# Fitting a nanobody to a putative Streptomycetaceae endopeptidase

A tyrosine on a loop is the landmark of this site, and all three CDRs of the starting nanobody converge on it. It belongs to our target, a putative endopeptidase from Streptomycetaceae.

Target sequence: MAPGLTSEAEAATHGTKALKIAASKKGSPYGYGAAGPSRFDCSGLTLYSYKRVGKKLPRTAAQQYNKTRHVSKGNRTRGDLVFFHSGRNVYHVGIYAGKGKIWHAPKRGTVVRLEKIWSKSVWYGRVR

Starting nanobody: EVQLVESGGRLVRTGGSLRLSCAASGRTISTYDVGWFRQAPGKEREVVAAIDGIEGDTWHADFVKGRFTISRDNAKNTVYLQMNSLKPEDTAVYYCAAIRGGNIFGGGRLYWGQGTQVTVSS

Co-folded model of the target and the binder:
Amino acid sequence: MAPGLTSEAEAATHGTKALKIAASKKGSPYGYGAAGPSRFDCSGLTLYSYKRVGKKLPRTAAQQYNKTRHVSKGNRTRGDLVFFHSGRNVYHVGIYAGKGKIWHAPKRGTVVRLEKIWSKSVWYGRVR
Amino acid sequence: EVQLVESGGRLVRTGGSLRLSCAASGRTISTYDVGWFRQAPGKEREVVAAIDGIEGDTWHADFVKGRFTISRDNAKNTVYLQMNSLKPEDTAVYYCAAIRGGNIFGGGRLYWGQGTQVTVSS
Repeated sequence: MAPGLTSEAEAATHGTKALKIAASKKGSPYGYGAAGPSRFDCSGLTLYSYKRVGKKLPRTAAQQYNKTRHVSKGNRTRGDLVFFHSGRNVYHVGIYAGKGKIWHAPKRGTVVRLEKIWSKSVWYGRVR
Repeated sequence: EVQLVESGGRLVRTGGSLRLSCAASGRTISTYDVGWFRQAPGKEREVVAAIDGIEGDTWHADFVKGRFTISRDNAKNTVYLQMNSLKPEDTAVYYCAAIRGGNIFGGGRLYWGQGTQVTVSS
């Protein structure tokens, strides 16, 4: 086997597969309470993406934070959930795409898109 | 700050109907996203239905679609959950929750009621 060149295939974990599903929804409109296949809210996108790889997530972003294994910024990997918070309150979630970016459904009037993580107040969770 | 009081929970037979009320005070409920959650013993609290404060859009979980309907009466400052065709698995404490400046699905700081017990007998 060729080192480095096979790492992408070997990194095809449930997280990497879920990330690809979220990216495939680029341009899908935001929808209140929506969890796919054509419209999404923030936690609906993560829920939909992980459901397609056999992993069950609860419906709200705060519940998803509580149900995932918490990992440090230094240990984050593609497919980890990125939870935006104020104090102890989680208010938004996306899927880590690497290079400080997430796929997410931001808000009413927008679409699923790739975006830089815009806040230092974030926590990371890994779907088990 | 908004205060929420749920009422209307009771024992009903399978197939029965029940309407829950979430009466708000302190603030006008129409400026809030409001959700109904339920929690059965030993289970996680789960969102059942929600109504958007700004546009009034509604959402219902798949496990209650066609049976439960969320609605809002702005004159009474109250959000309702009409529950039809009740099943034993609907037995739970039902809570309403509200948030302004966010939505139920994003989380954030939710203001919770104290809950009302619904029990559905065989």

Numbering runs sequentially along each chain rather than following an antibody scheme. However plausible they look, the structures and binding effects here are all computed, not measured.

The tyrosine is target Tyr32, surrounded by binder Asp33, Ala50, Asp52, Asn103 and Phe105. Nearby, Asp52, Glu55 and Asp57 of CDR2 form salt bridges with target Arg108. The framework also takes part, with Glu44, Arg45 and Val47 meeting target Lys67, Gln63 and Arg59, respectively. Each candidate is built on the best design so far and compared with it.

## 1. D33I

D33I, in CDR1, is expected to hurt badly. Binder Asp33 both rests against target Tyr32 and hydrogen-bonds to it, whereas the isoleucine candidate has no reliable placement on the target. An isoleucine side chain cannot accept a hydrogen bond, which may be the problem.

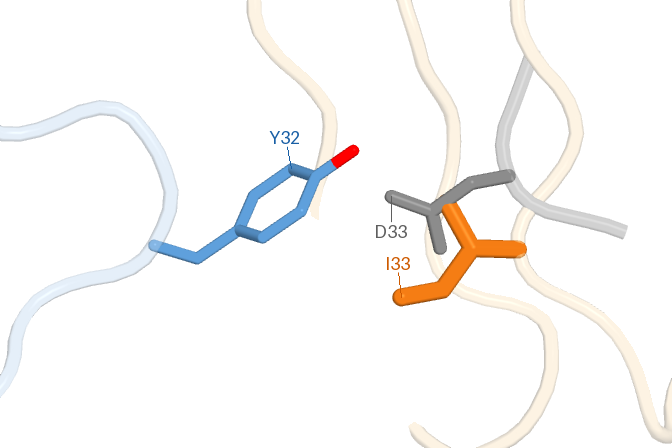
D33I beside target Tyr32, with the old side chain in gray, the new one in orange and the target in blue. Throughout, dashed lines are the polar contacts of just the one model drawn; a bond that most other predictions lack is treated as absent in the text.

## 2. D52E

Lengthening a CDR2 acid with D52E is expected to enhance affinity. Glu52 keeps the packing against target Tyr32 and the salt bridge to target Arg108, and adds a hydrogen bond from its backbone to the tyrosine. The extra methylene perhaps lets the loop settle while the carboxylate still reaches the arginine. This substitution is carried forward.

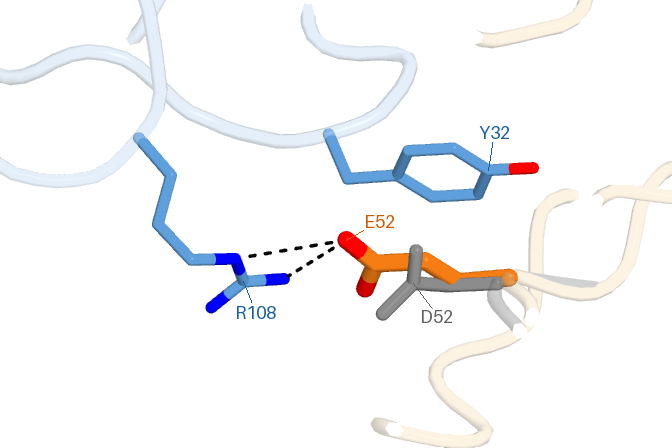
D52E with target Tyr32 and Arg108.

## 3. F105L

F105L, in CDR3, brings a large predicted loss. The ring of binder Phe105 lies against target Tyr32, Gly33, Asp41 and Arg59, while its backbone hydrogen-bonds to target Ser43 and Ala61. Leucine preserves those bonds but packs only against the arginine. The smaller, branched side chain apparently leaves much of this pocket unfilled.

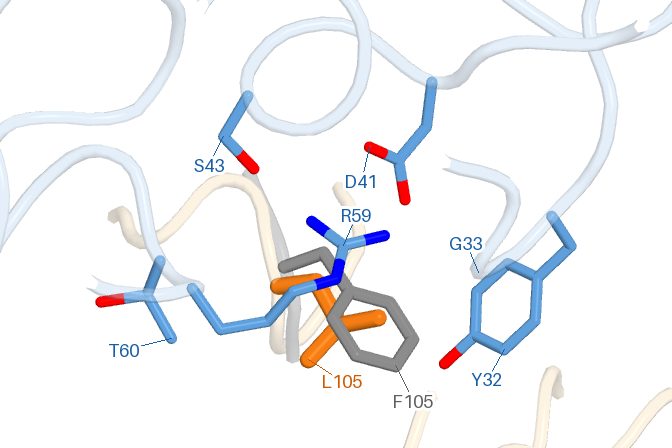
F105L among target Tyr32, Gly33, Asp41, Ser43, Arg59 and Thr60.

## 4. D33L

D33L is computed to be strongly unfavorable. In place of the aspartate's hydrogen bond and packing with target Tyr32, we again get a complex too uncertain to interpret. Since leucine and isoleucine branch differently yet fare alike, the missing carboxylate is a likelier cause than a particular shape.

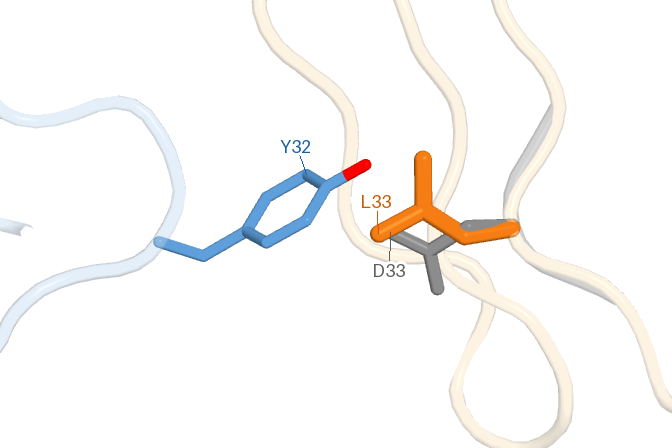
D33L laid onto the earlier design's pose, next to target Tyr32.

## 5. G108S

The CDR3 substitution G108S is expected to reduce affinity. Binder Gly108 makes a main-chain hydrogen bond with the backbone of Val90, on a target strand. Serine bonds to that backbone through its side chain instead and touches target Asn89 and Val90, while binder Arg109 also gains contact with Asn89. The added packing seems not to compensate for disturbing the close backbone pairing.

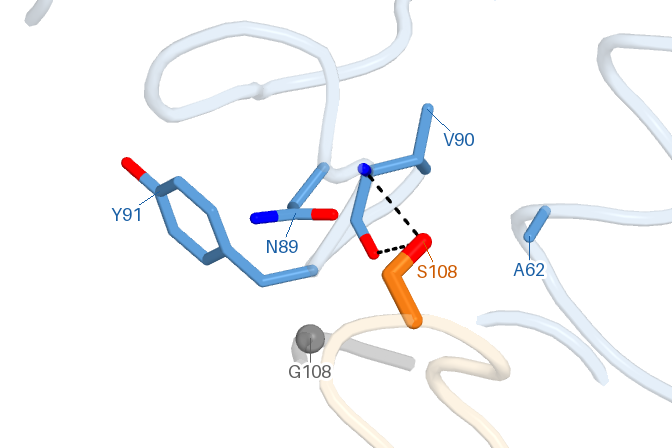
G108S with target Ala62, Asn89, Val90 and Tyr91.

## 6. F105W

A large predicted loss follows from F105W. Phenylalanine fits among target Tyr32, Gly33, Asp41 and Arg59, but with tryptophan the nanobody finds no well-defined position. The fused ring may be too bulky for this space, though there are no trustworthy new contacts to confirm that.

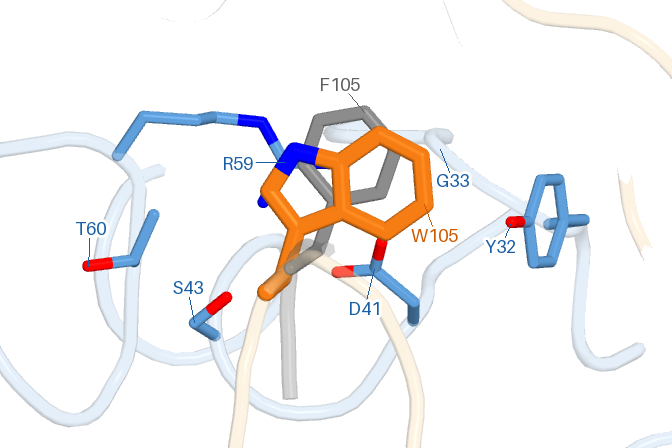
F105W among target Tyr32, Gly33, Asp41, Ser43, Arg59 and Thr60.

## 7. F105H

F105H is expected to reduce affinity sharply. Histidine offers the same pocket a smaller, more polar ring, and the modelled binding mode becomes uncertain. Taken with leucine and tryptophan, this suggests that neither hydrophobicity nor aromaticity suffices without phenylalanine's size and shape.

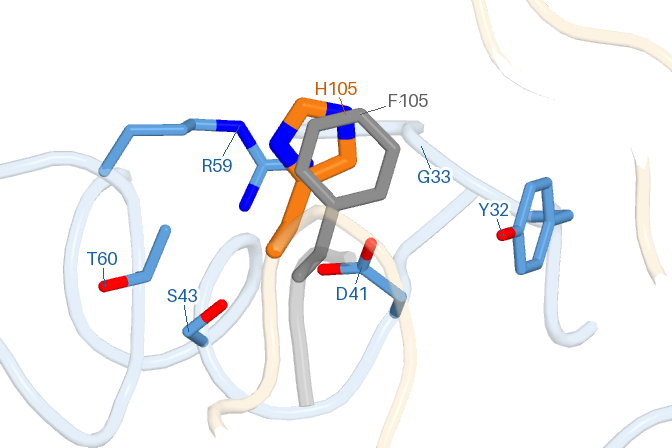
F105H with target Tyr32, Gly33, Asp41, Ser43, Arg59 and Thr60.

## 8. G106I

G106I, at the next CDR3 position, is computed to be unfavorable. In the best design so far, binder Gly106 pairs with the backbone of target His92. Isoleucine pairs with the backbone of target Ala61 and Ala62 instead and leans on target Tyr91.

Other binder residues give something up: Trp59 loses target Arg59, Phe105 loses target Asp41, and Gly108 loses its bond to target Val90. The loop appears to shift to accommodate the side chain.

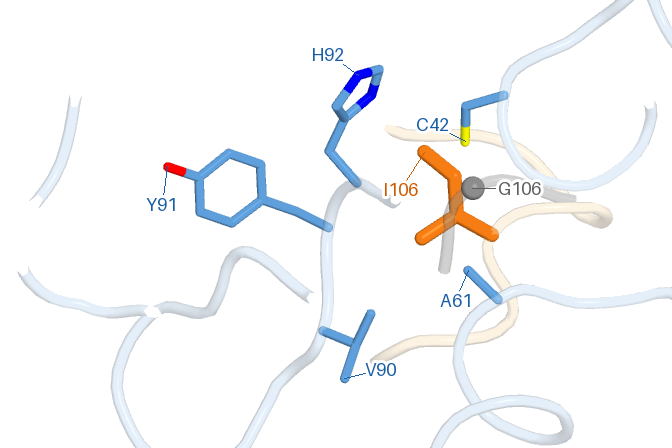
G106I with target Cys42, Ala61, Val90, Tyr91 and His92.

## 9. G106W

With G106W, predicted affinity is essentially unchanged. Tryptophan switches backbone partners just as isoleucine does, lies against target Tyr91 and costs the same contacts elsewhere. However, it also hydrogen-bonds to the Tyr91 backbone, while binder Arg109 engages target Asn89 and binder Trp59 reaches target Tyr32. These additions plausibly offset the losses. With no net advantage, glycine stays.

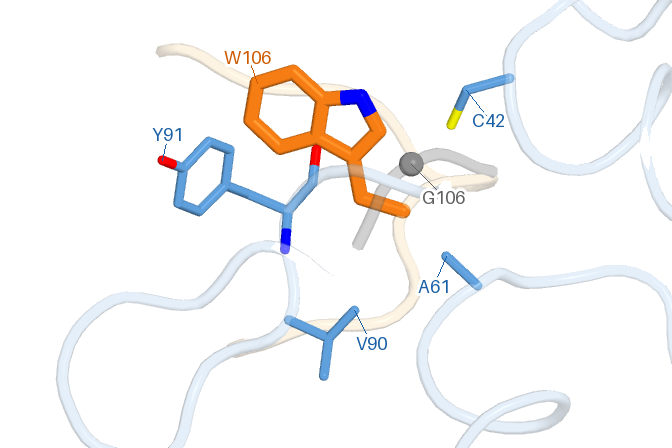
G106W with target Cys42, Ala61, Val90 and Tyr91.

## 10. W59L

In CDR2, W59L is expected to hurt severely. Binder Trp59 lies against target Gly33 and Arg59 and hydrogen-bonds to the Gly33 backbone. The leucine candidate cannot be placed with confidence. It lacks both the broad indole face and the ring NH, and either could matter.

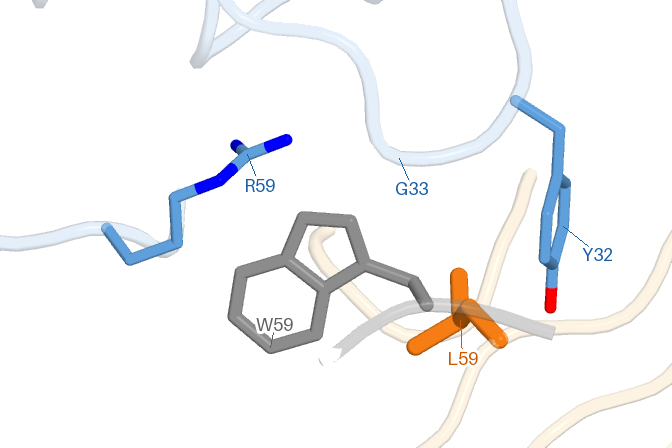
W59L beside target Tyr32, Gly33 and Arg59.

## 11. D57S

D57S, also in CDR2, gives a predicted gain. Binder Asp57 forms a salt bridge with target Arg108, whereas serine merely grazes target Tyr32, so the contacts alone do not explain the result. With binder Glu52 and Glu55 already near the arginine, removing an acid may ease repulsion between like charges. Ser57 joins Glu52 in the best design so far.

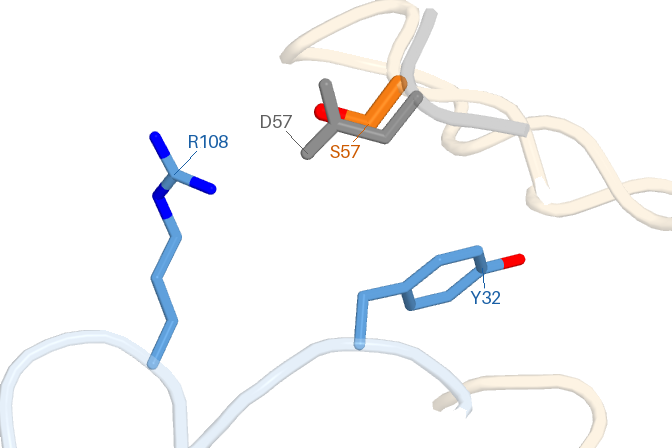
D57S with target Tyr32 and Arg108.

## 12. G108Q

G108Q is computed to be highly unfavorable. Glutamine retains the backbone bond with target Val90, and binder Arg109 picks up target Asn89. Elsewhere in CDR3, though, Asn103 loses its hydrogen bond to target Tyr30, and Gly106 its bond to target His92. Making room for a side chain here seems to disturb the rest of the loop.

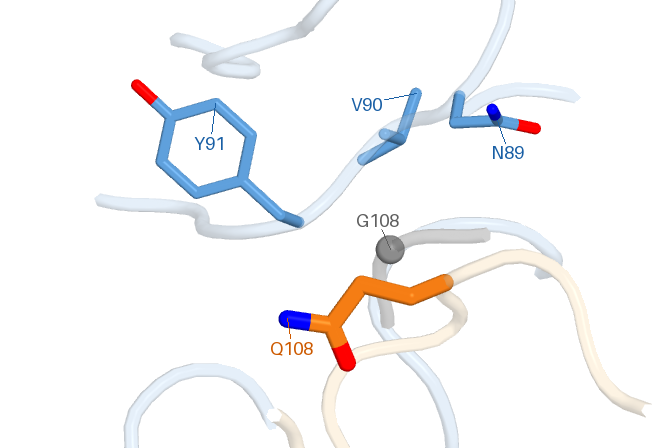
G108Q beside target Asn89, Val90 and Tyr91.

## 13. E55D

Shortening a CDR2 acid with E55D is expected to reduce affinity greatly. Binder Glu55 rests against target Arg108, which aspartate hardly reaches, and the bond between binder Gly106 and target His92 also disappears. The charge is the same, so side-chain reach is probably what counts.

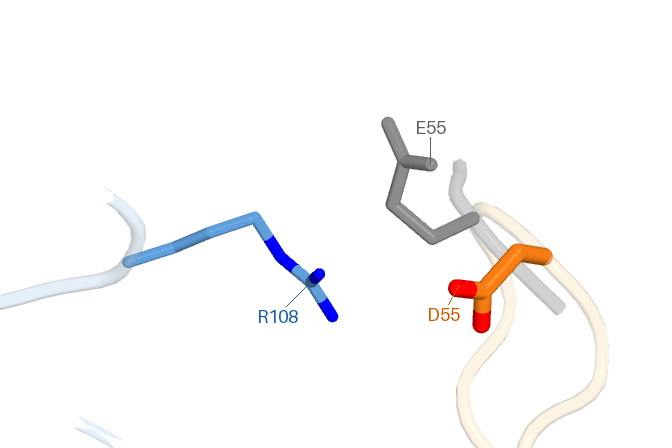
E55D next to target Arg108.

## 14. F105L

F105L, now in the D52E+D57S background, produces a large predicted loss. Leucine keeps the backbone bonds to target Ser43 and Ala61 and this time contacts target Gly33 as well as Arg59. It still misses target Tyr32 and Asp41, and binder Gly106 loses its bond to target His92. The preference for phenylalanine holds in both backgrounds.

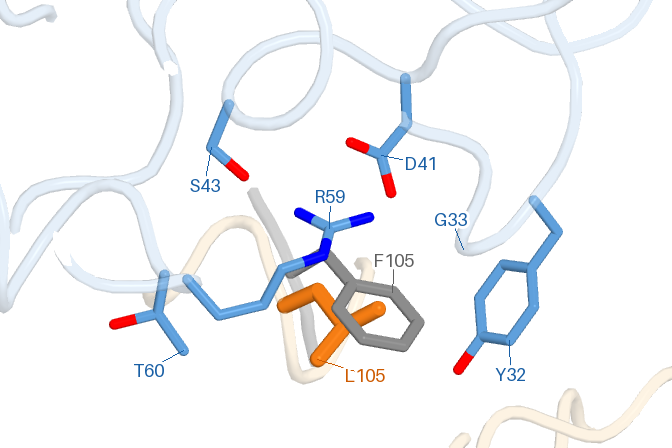
F105L surrounded by target Tyr32, Gly33, Asp41, Ser43, Arg59 and Thr60.

## 15. A50G

The CDR2 substitution A50G is expected to hurt a great deal. Alanine's methyl group sits against target Tyr32, and glycine leaves only a faint contact. Binder Ile51 gains a backbone bond to the tyrosine and binder Val47 meets target Thr60, but binder Asp33 loses its hold on Tyr32, and binder Gly106 its bond to target His92. The methyl may help position the tyrosine against Asp33.

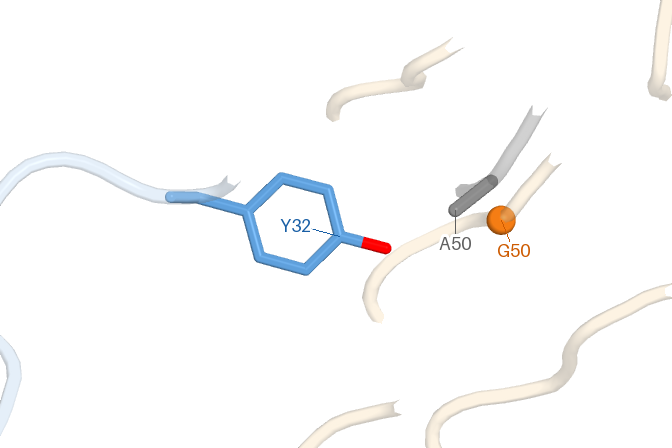
A50G beside target Tyr32.

## 16. L110T

Toward the end of CDR3, L110T is expected to help. Binder Leu110 has no consistent contact with the target, and threonine only brushes target Asn89, so the interface offers no clear explanation. A smaller, more polar residue might suit the loop's conformation or its exposure to solvent. Thr110 is carried forward.

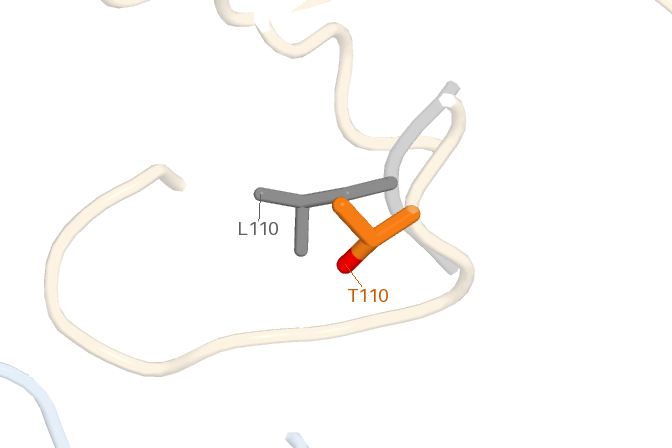
L110T, with no target residue close enough to be drawn.

## 17. G108E

G108E leads to a steep predicted loss. Glycine's pairing with target Val90 gives way to a bond from the glutamate backbone to target Asn89. Binder Trp59 gains contact with target Arg59, but framework Glu44 loses its packing and salt bridge with target Lys67. As with serine and glutamine, a side chain seems hard to accommodate, and here it may shift the whole nanobody.

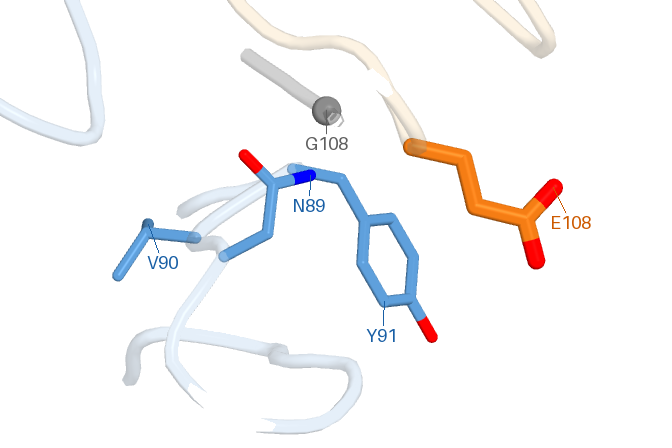
G108E with target Asn89, Val90 and Tyr91.

## 18. A50V

A50V is computed to be very unfavorable. In the best design so far, binder Ala50 only skims target Tyr32. Valine packs against it more fully, but binder Asn103 loses its hydrogen bond to target Tyr30. Together with the glycine result, this suggests that alanine is a spacer of the size that the target's loop needs.

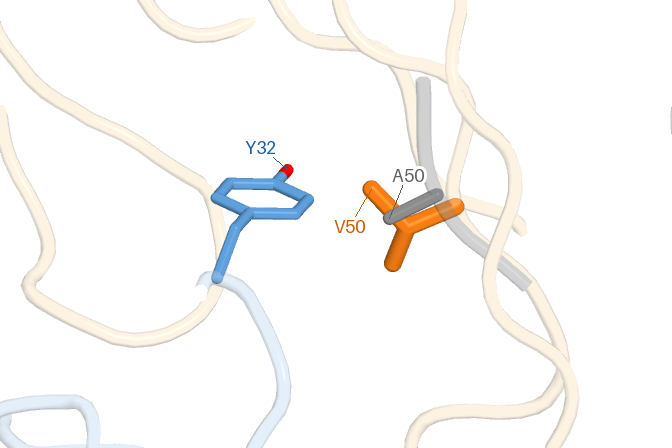
A50V next to target Tyr32.

## The resulting design and what the target wants

The best design overall is candidate 16, which carries D52E+D57S+L110T. It shows a large predicted gain over the starting nanobody, and its interface is modelled with confidence.

Final nanobody: EVQLVESGGRLVRTGGSLRLSCAASGRTISTYDVGWFRQAPGKEREVVAAIEGIEGSTWHADFVKGRFTISRDNAKNTVYLQMNSLKPEDTAVYYCAAIRGGNIFGGGRTYWGQGTQVTVSS

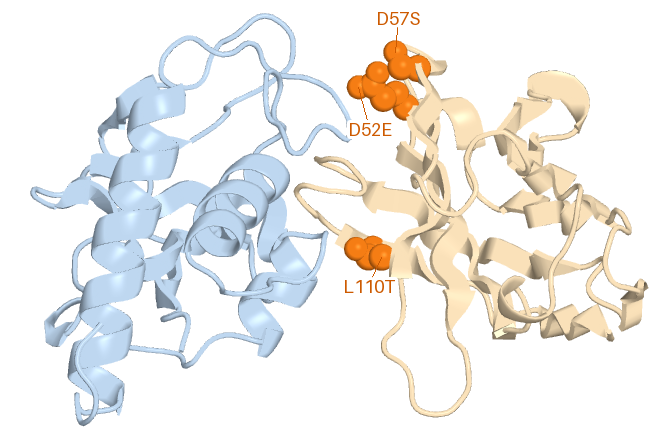
The whole final complex, with the target in pale blue, the binder in pale orange and the side chains of D52E+D57S+L110T as orange spheres.

The predictions favor a close fit around target Tyr32. On the binder, that means a hydrogen-bonding Asp33, a small Ala50, an Asn103 that also reaches target Tyr30, and a Trp59 that bonds to the backbone of target Gly33. Binder Phe105 fills the neighboring pocket, where it is strongly preferred to leucine, histidine and tryptophan.

At target Arg108, reach appears to matter more than total negative charge: glutamate is favored at binder positions 52 and 55, and serine over aspartate at 57. Along the target strand bearing Val90 and His92, binder Gly106 and Gly108 allow backbone pairing. Tryptophan is tolerated at 106 without predicted benefit, and threonine is preferred to leucine at 110. The framework contacts from Glu44, Arg45 and Val47 persist, although no substitution tests them.

The predictions argue against aliphatic replacements for binder Asp33 or Trp59, resizing Ala50, shortening Glu55, isoleucine at 106, and adding a side chain at 108. Several of these create new contacts while breaking others some distance away, so a substitution is best judged across the whole interface.